Side chains at the interface of a nanobody and a peptidylprolyl isomerase

A tryptophan sits on a helix of our target, a peptidylprolyl isomerase, in a site it shares with tyrosines, phenylalanines and several charged residues. What should a nanobody offer such a surface? Every structure and outcome here is a computed prediction, untested by experiment.

The target sequence: MGVEIETISPGDGQTFPKKGQRVVVHYVGTLEDGKVFDSSRNRGKPFKFKIGHQEVIRGWDEGVAQLSLGQRAKLICSPDYAYGSKGHPGVIPPNATLTFDVELLSLEA

The starting nanobody: QVQLVESGGALVQPGGSLRLSCAASGFTLTLYNMRWYRQAPGKEREWVAGILGVSGTTKYEDSVKGRFTISRDDARNTVYLQMNSLKPEDTAVYYCAKDEEGVFRPKYNYWGQGTQVTVSS

Here is the predicted structure of the unmutated complex.
Amino acid sequence: MGVEIETISPGDGQTFPKKGQRVVVHYVGTLEDGKVFDSSRNRGKPFKFKIGHQEVIRGWDEGVAQLSLGQRAKLICSPDYAYGSKGHPGVIPPNATLTFDVELLSLEA
Amino acid sequence: QVQLVESGGALVQPGGSLRLSCAASGFTLTLYNMRWYRQAPGKEREWVAGILGVSGTTKYEDSVKGRFTISRDDARNTVYLQMNSLKPEDTAVYYCAKDEEGVFRPKYNYWGQGTQVTVSS
Repeated sequence: MGVEIETISPGDGQTFPKKGQRVVVHYVGTLEDGKVFDSSRNRGKPFKFKIGHQEVIRGWDEGVAQLSLGQRAKLICSPDYAYGSKGHPGVIPPNATLTFDVELLSLEA
Repeated sequence: QVQLVESGGALVQPGGSLRLSCAASGFTLTLYNMRWYRQAPGKEREWVAGILGVSGTTKYEDSVKGRFTISRDDARNTVYLQMNSLKPEDTAVYYCAKDEEGVFRPKYNYWGQGTQVTVSS
């Protein structure tokens, strides 16, 4: 299944990230049992990445590209679009589906 | 600049105990997931223990469960690995690692220099 998107709050519906743009988000990542494994909100520092350049897991490159500016959504990433069968020892178990509450804060050139 | 400095490695007898320290600078330790790895001669580096930054939840590789305890001291920005009931197979260089932010590629960018633990009669 790849990445599934469930809108929490709508964005402008018009401004979408383009491949190569640097996007700025806040996120909270949770495991299937509800435990938070990472949070930019906890750090008080938005996260920036260049979309479509494999700087992040596949579920994010594809999922965040579908958000419009200001949108907040759940990205539900299957293992193949996240950390796969290897996981990330000590943080993400093998074959884990990950849920991310993501808010697209801004786009940069 | 991010730096991790491991210390506390020593030569100990089987059944002994050691506490390793990982002093962190350049970042607030409790905002990131931290992990201990070890590498025995001729083997690949293997994960040993981890502590989640947000919740403080600890996790352990099966072979060390019940013997090793990861902890942290927020005031000293330091992660510890308490190792009890040490066995010869625990002999390795032990490394502290800071995770990148969790949605990034699964490689961590920062390692310490390592500290040698030798368990031998």

Numbering is sequential along each chain, with no antibody scheme, and that tryptophan is the target's W60. Each trial is compared with the baseline, the best design so far.

What happens with K107P, in the binder's CDR3 loop? It scores far above the starting design and becomes the baseline. Lysine has no lasting contact with the target, whereas proline rests against target Y83 and H88, and binder R105 gains contact with target V56 and I57. The compact ring probably suits those aromatic neighbors, and it may also stiffen the loop.

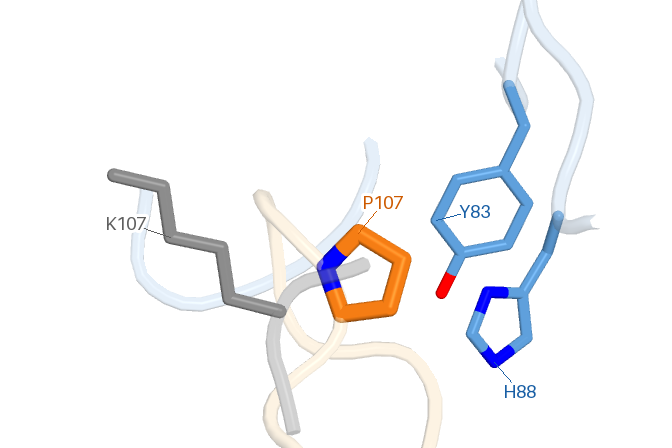
K107P is shown with target Y83 and H88, the old side chain in gray, the new in orange and target residues in blue. In every panel, a dashed line is a polar contact in that particular model; only those that persist from model to model count as bonds in the text.

How does L31Q, in CDR1, fare? It is predicted to be tolerated, with no real gain, so leucine stays. Leucine lies against target N42 and R43, while glutamine keeps only R43 and adds a hydrogen bond to it from the backbone. The exchange appears to be even.

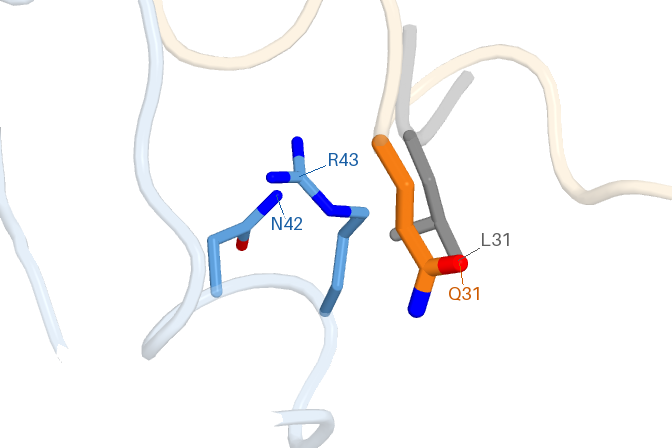
L31Q is shown with target N42 and R43.

What about Y108R, in CDR3? This variant comes out ahead in the prediction, and the change is carried forward. Neither residue touches the target consistently, so the contacts do not explain the gain.

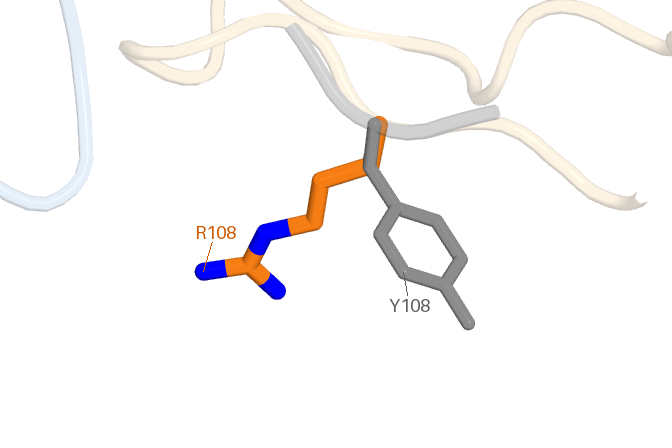
Y108R is shown, with no target residue near enough to draw.

What does reversing a CDR3 charge with E101K do? It is predicted to destabilize the complex. Glutamate forms salt bridges with target R43 and K45 and leans on F47. Lysine still touches R43 and F47 but makes neither bridge, and a positive charge probably sits poorly beside two basic residues.

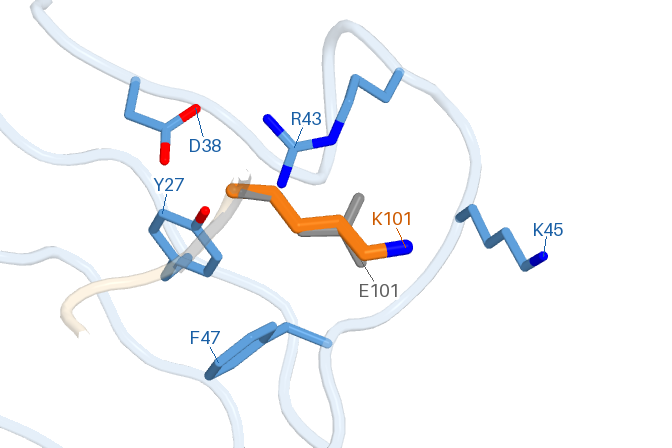
E101K is shown with target R43, K45 and F47.

And if R105G removes a CDR3 side chain? We expect a weaker binder. The backbone hydrogen bond with target E55 survives, but arginine's contact with target I57 and its hydrogen bond to the A82 backbone disappear. Glycine may also make the loop more flexible.

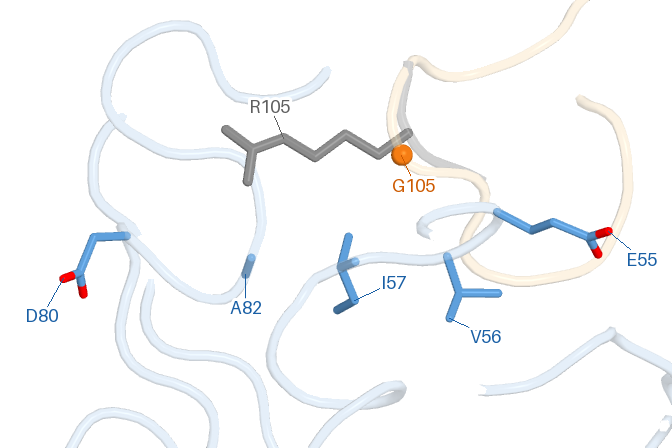
R105G is shown with target E55, I57 and A82.

How do three changes across CDR1 and CDR3, Y32E/D99T/V103I, work together? They score far below the baseline. Glutamate only grazes target R43, where tyrosine rested, and threonine loses aspartate's hydrogen bond to target H88. Isoleucine keeps valine's contacts with target W60 and F100 but trades V56 and I57 packing for Y27 and F47. Binder N33 and E101 also lose contacts, and we cannot blame any one change.

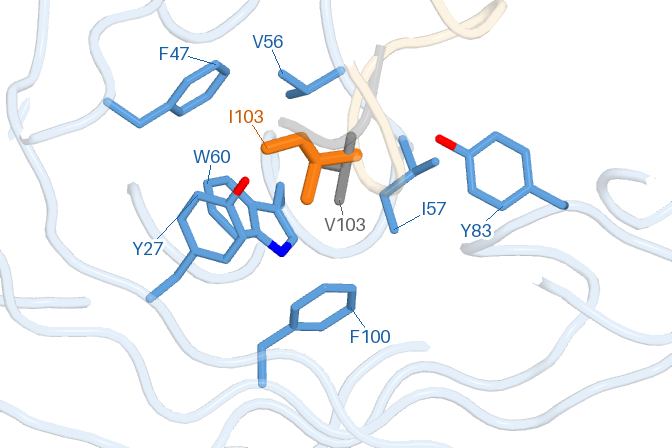
V103I is shown with target Y27, F47, W60 and F100.

What does V103Y do alone? It comes out behind in the prediction. Valine nestles among target V56, I57, W60 and F100, its backbone hydrogen-bonded to I57 and Y83. Tyrosine reaches further, to Y27, F37 and D38, and hydrogen-bonds to D38, but gives up V56 and the bond to Y83. Touching more residues need not mean fitting better.

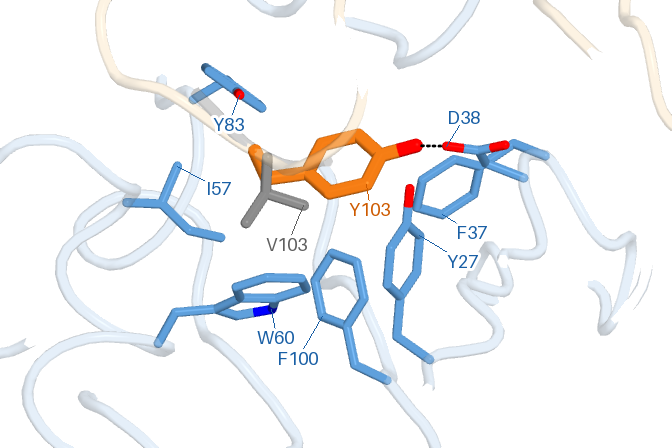
V103Y is shown with target Y27, F37, D38 and W60.

How does V103W compare with the baseline? This change is predicted to be damaging, so valine remains. Tryptophan keeps both backbone hydrogen bonds and spreads as far as target V91 and I92, yet no longer packs against V56 or I57. Both aromatic results suggest that this pocket prefers something compact.

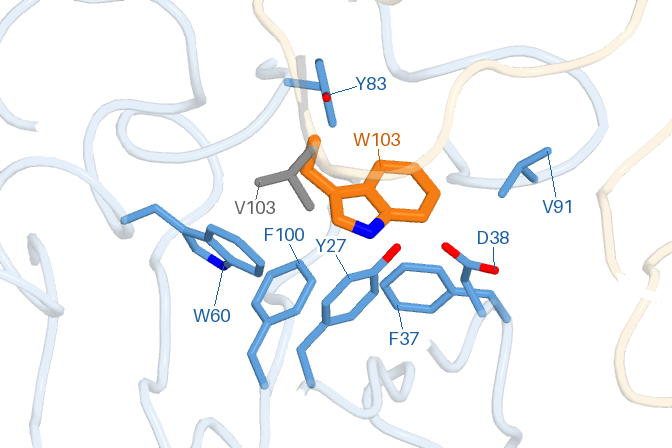
V103W is shown with target W60, Y83, V91 and F100.

What follows from D99L/G102L/F104Y, all in CDR3? The variant is expected to be a much stronger binder, and all three changes enter the baseline. L99 stays against target H88 without aspartate's hydrogen bond. Where glycine offered only backbone bonds to target Y27 and D38, L102 keeps the D38 bond and settles among F37, D38, Y83, V91 and I92. Y104 retains target F47 and adds E55. Filling the largely hydrophobic space beside glycine is a plausible reason for the gain, though this trial cannot divide the credit.

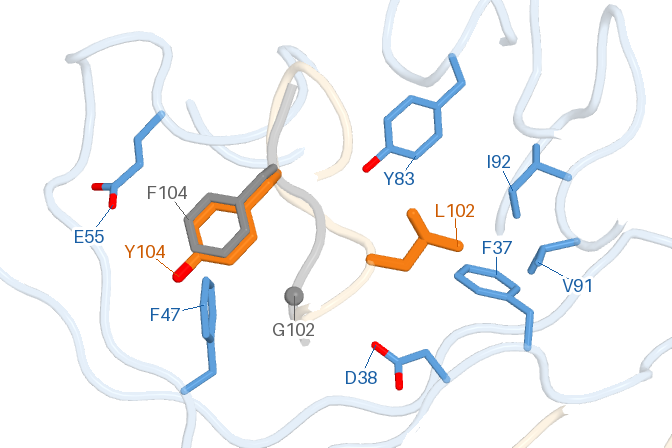
G102L and F104Y are shown with target F37, F47, E55, Y83, V91 and I92.

Where does V54Y/V103L/R105Y, spanning CDR2 and CDR3, land? It falls far behind in the prediction. Y54 extends from target V36 to F37 and D38, L103 loses the backbone bond to target Y83, and Y105 adds contact with that same residue. Elsewhere, binder N33 and R35 lose hydrogen bonds to target F37 and H88, and binder L52 leaves target V91. The combination may shift the nanobody on the site, but no single cause is isolated.

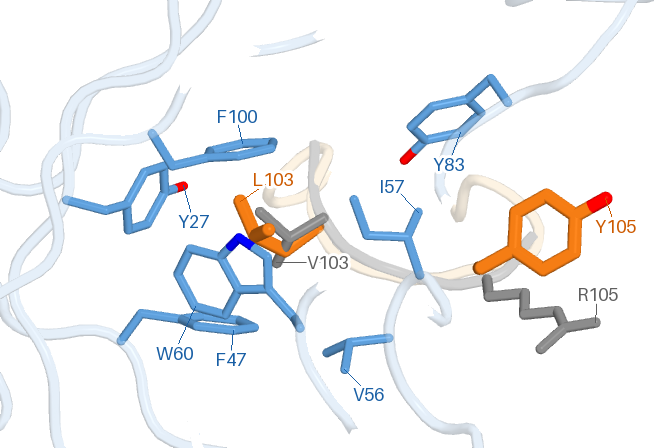
V103L and R105Y are shown with target V56, I57, W60 and Y83.

What if R105F is the only change? It scores about level with the baseline, which keeps arginine. Phenylalanine preserves the backbone bond to target E55 and the packing against V56 and I57, and it adds Y83, while binder R35 loses its bond to target H88. The positive charge at 105 seems dispensable.

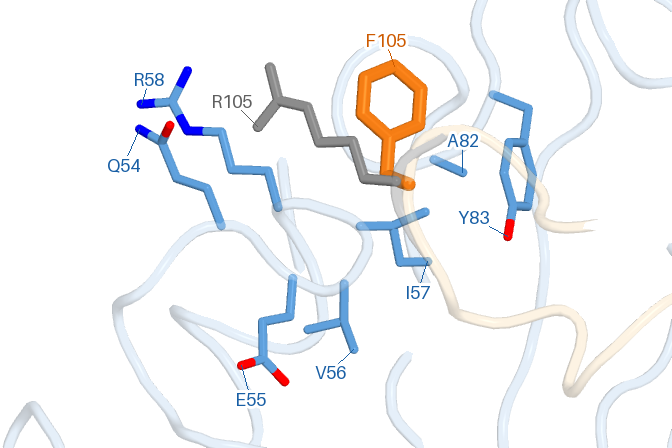
R105F is shown with target E55, V56, I57 and Y83.

What comes of swapping isomers in CDR1 with L31I? A weaker binder is expected. Both side chains lie against target R43, so the contacts leave this result unexplained.

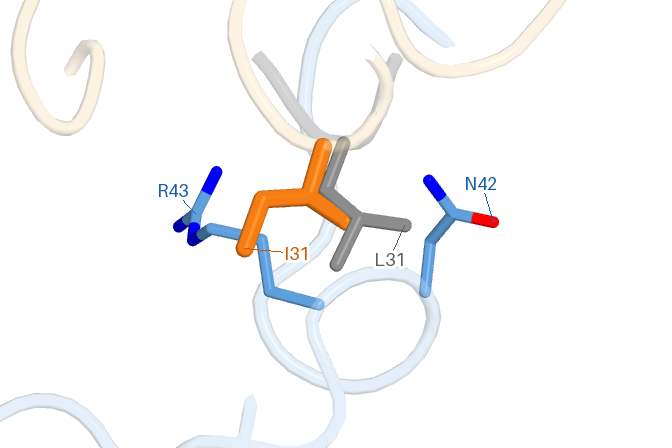
L31I is shown with target N42 and R43.

How about R35L, also in CDR1? The prediction is that it destabilizes the complex. Arginine hydrogen-bonds to target H88 and the backbone of P89, whereas leucine only brushes H88, P89 and V91. It presumably lacks both the reach and the hydrogen bond donors for this target loop.

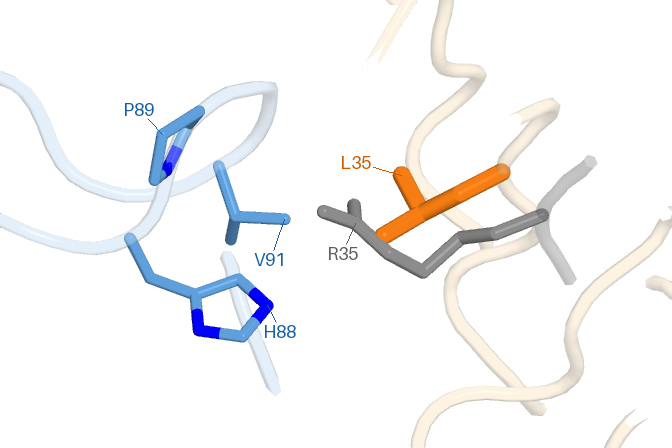
R35L is shown with target H88, P89 and V91.

What does V103Y do now that the binder carries L99, L102 and Y104? It is predicted to be severely damaging. Valine here contacts target Y27, F47, W60 and F100, but the variant cannot be placed reliably, so we have no new contacts to read. Perhaps tyrosine now competes with binder L102 for the space near target F37 and D38.

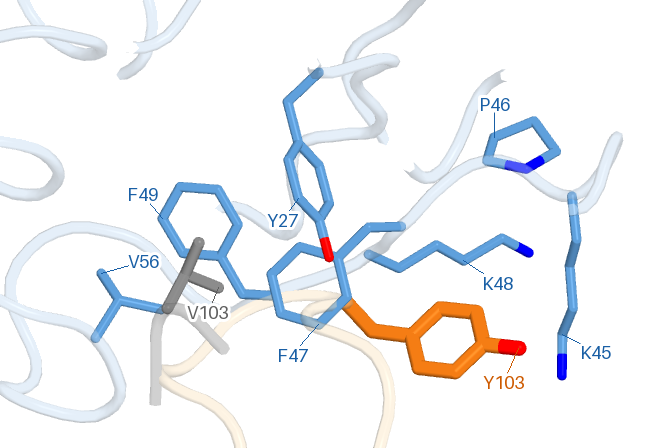
V103Y is laid onto the earlier design's pose, with target Y27, F47 and V56.

What happens next door with L102Y? It scores far below the baseline. Tyrosine keeps leucine's partners and also touches and hydrogen-bonds to target H88. Meanwhile binder R35 loses its own bond to H88, and binder V103 loses its bond to target Y83, suggesting that the ring disturbs its neighbors.

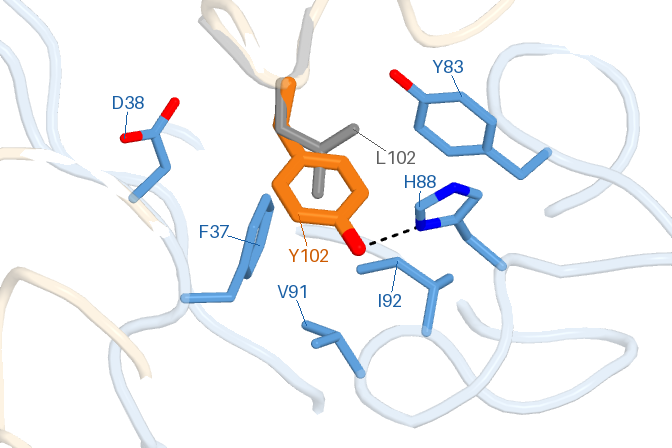
L102Y is shown with target F37, Y83, H88 and V91.

And L102F, the same ring without the hydroxyl? It too is expected to be a much weaker binder. Phenylalanine likewise extends to target H88, binder R35 again loses its bond there, and binder L52 and V103 part from target V91 and Y27, respectively. Since both rings fare badly, bulk is a likelier cause than polarity.

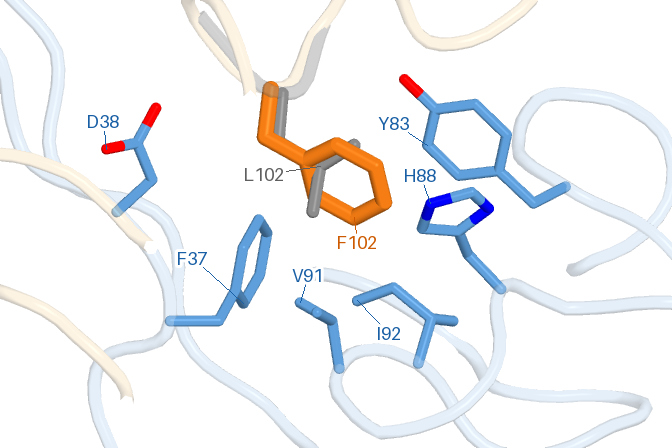
L102F is shown with target F37, Y83, H88 and I92.

What does a flexible chain do in CDR3 with Y104M? It comes out behind in the prediction. Methionine still meets target F47 but loses the E55 contact and the backbone bond to Y83. Binder L102 also shifts from target D38 toward H88, so an aromatic ring at 104 may help hold the loop in place.

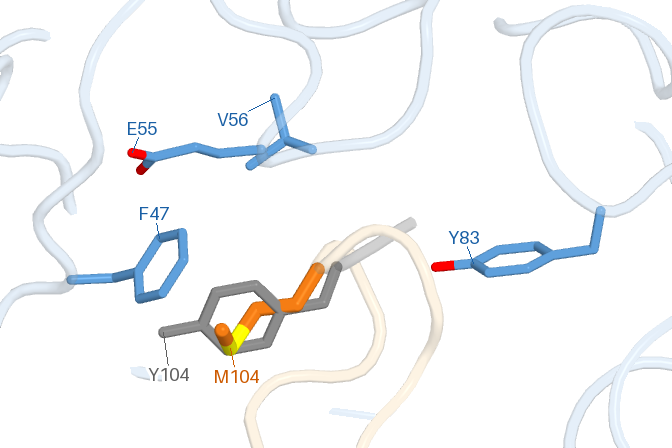
Y104M is shown with target F47, E55 and Y83.

How does R105K, which keeps the charge, turn out? It is predicted to be tolerated but about neutral, and the baseline stands. Lysine retains the backbone bond to target E55 and the I57 contact, trades V56 for Y83, and hydrogen-bonds to the A82 backbone. Arginine, phenylalanine and lysine all reach I57 and glycine does not, which may be the distinction that matters.

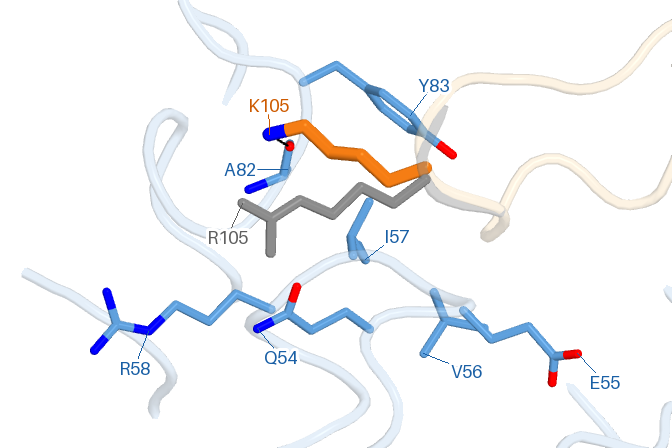
R105K is shown with target E55, I57, A82 and Y83.

The best design of the series carries D99L/G102L/F104Y/K107P/Y108R. It scores far above the start, and its interface is predicted with confidence.

Its sequence: QVQLVESGGALVQPGGSLRLSCAASGFTLTLYNMRWYRQAPGKEREWVAGILGVSGTTKYEDSVKGRFTISRDDARNTVYLQMNSLKPEDTAVYYCAKLEELVYRPPRNYWGQGTQVTVSS

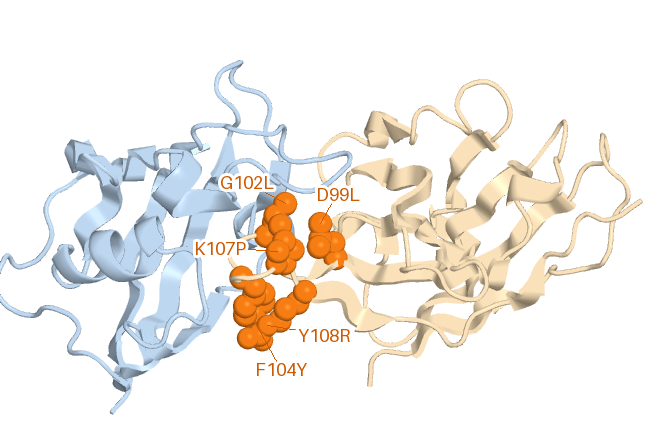
The whole final complex is shown with the target in pale blue, the binder in pale orange and side chains that differ from the start as orange spheres.

So what does this target want from a binder? The predictions favor a CDR3 that fits closely, with valine at 103 against target W60 and F100, leucine at 102 among target F37, Y83, V91 and I92, an aromatic ring at 104 on target F47, and proline at 107 beside target Y83 and H88. Position 105 accepts varied side chains that reach target I57. Arginine at 108 is favored for unclear reasons, while leucine at 99 is never tested alone.

Around that core, the predictions favor glutamate at 101 facing target R43, arginine at 35 bonding to target H88 and P89, and leucine or glutamine at 31. They argue against aromatic rings at 102 or 103, lysine at 101, methionine at 104, glycine at 105, leucine at 35 and isoleucine at 31.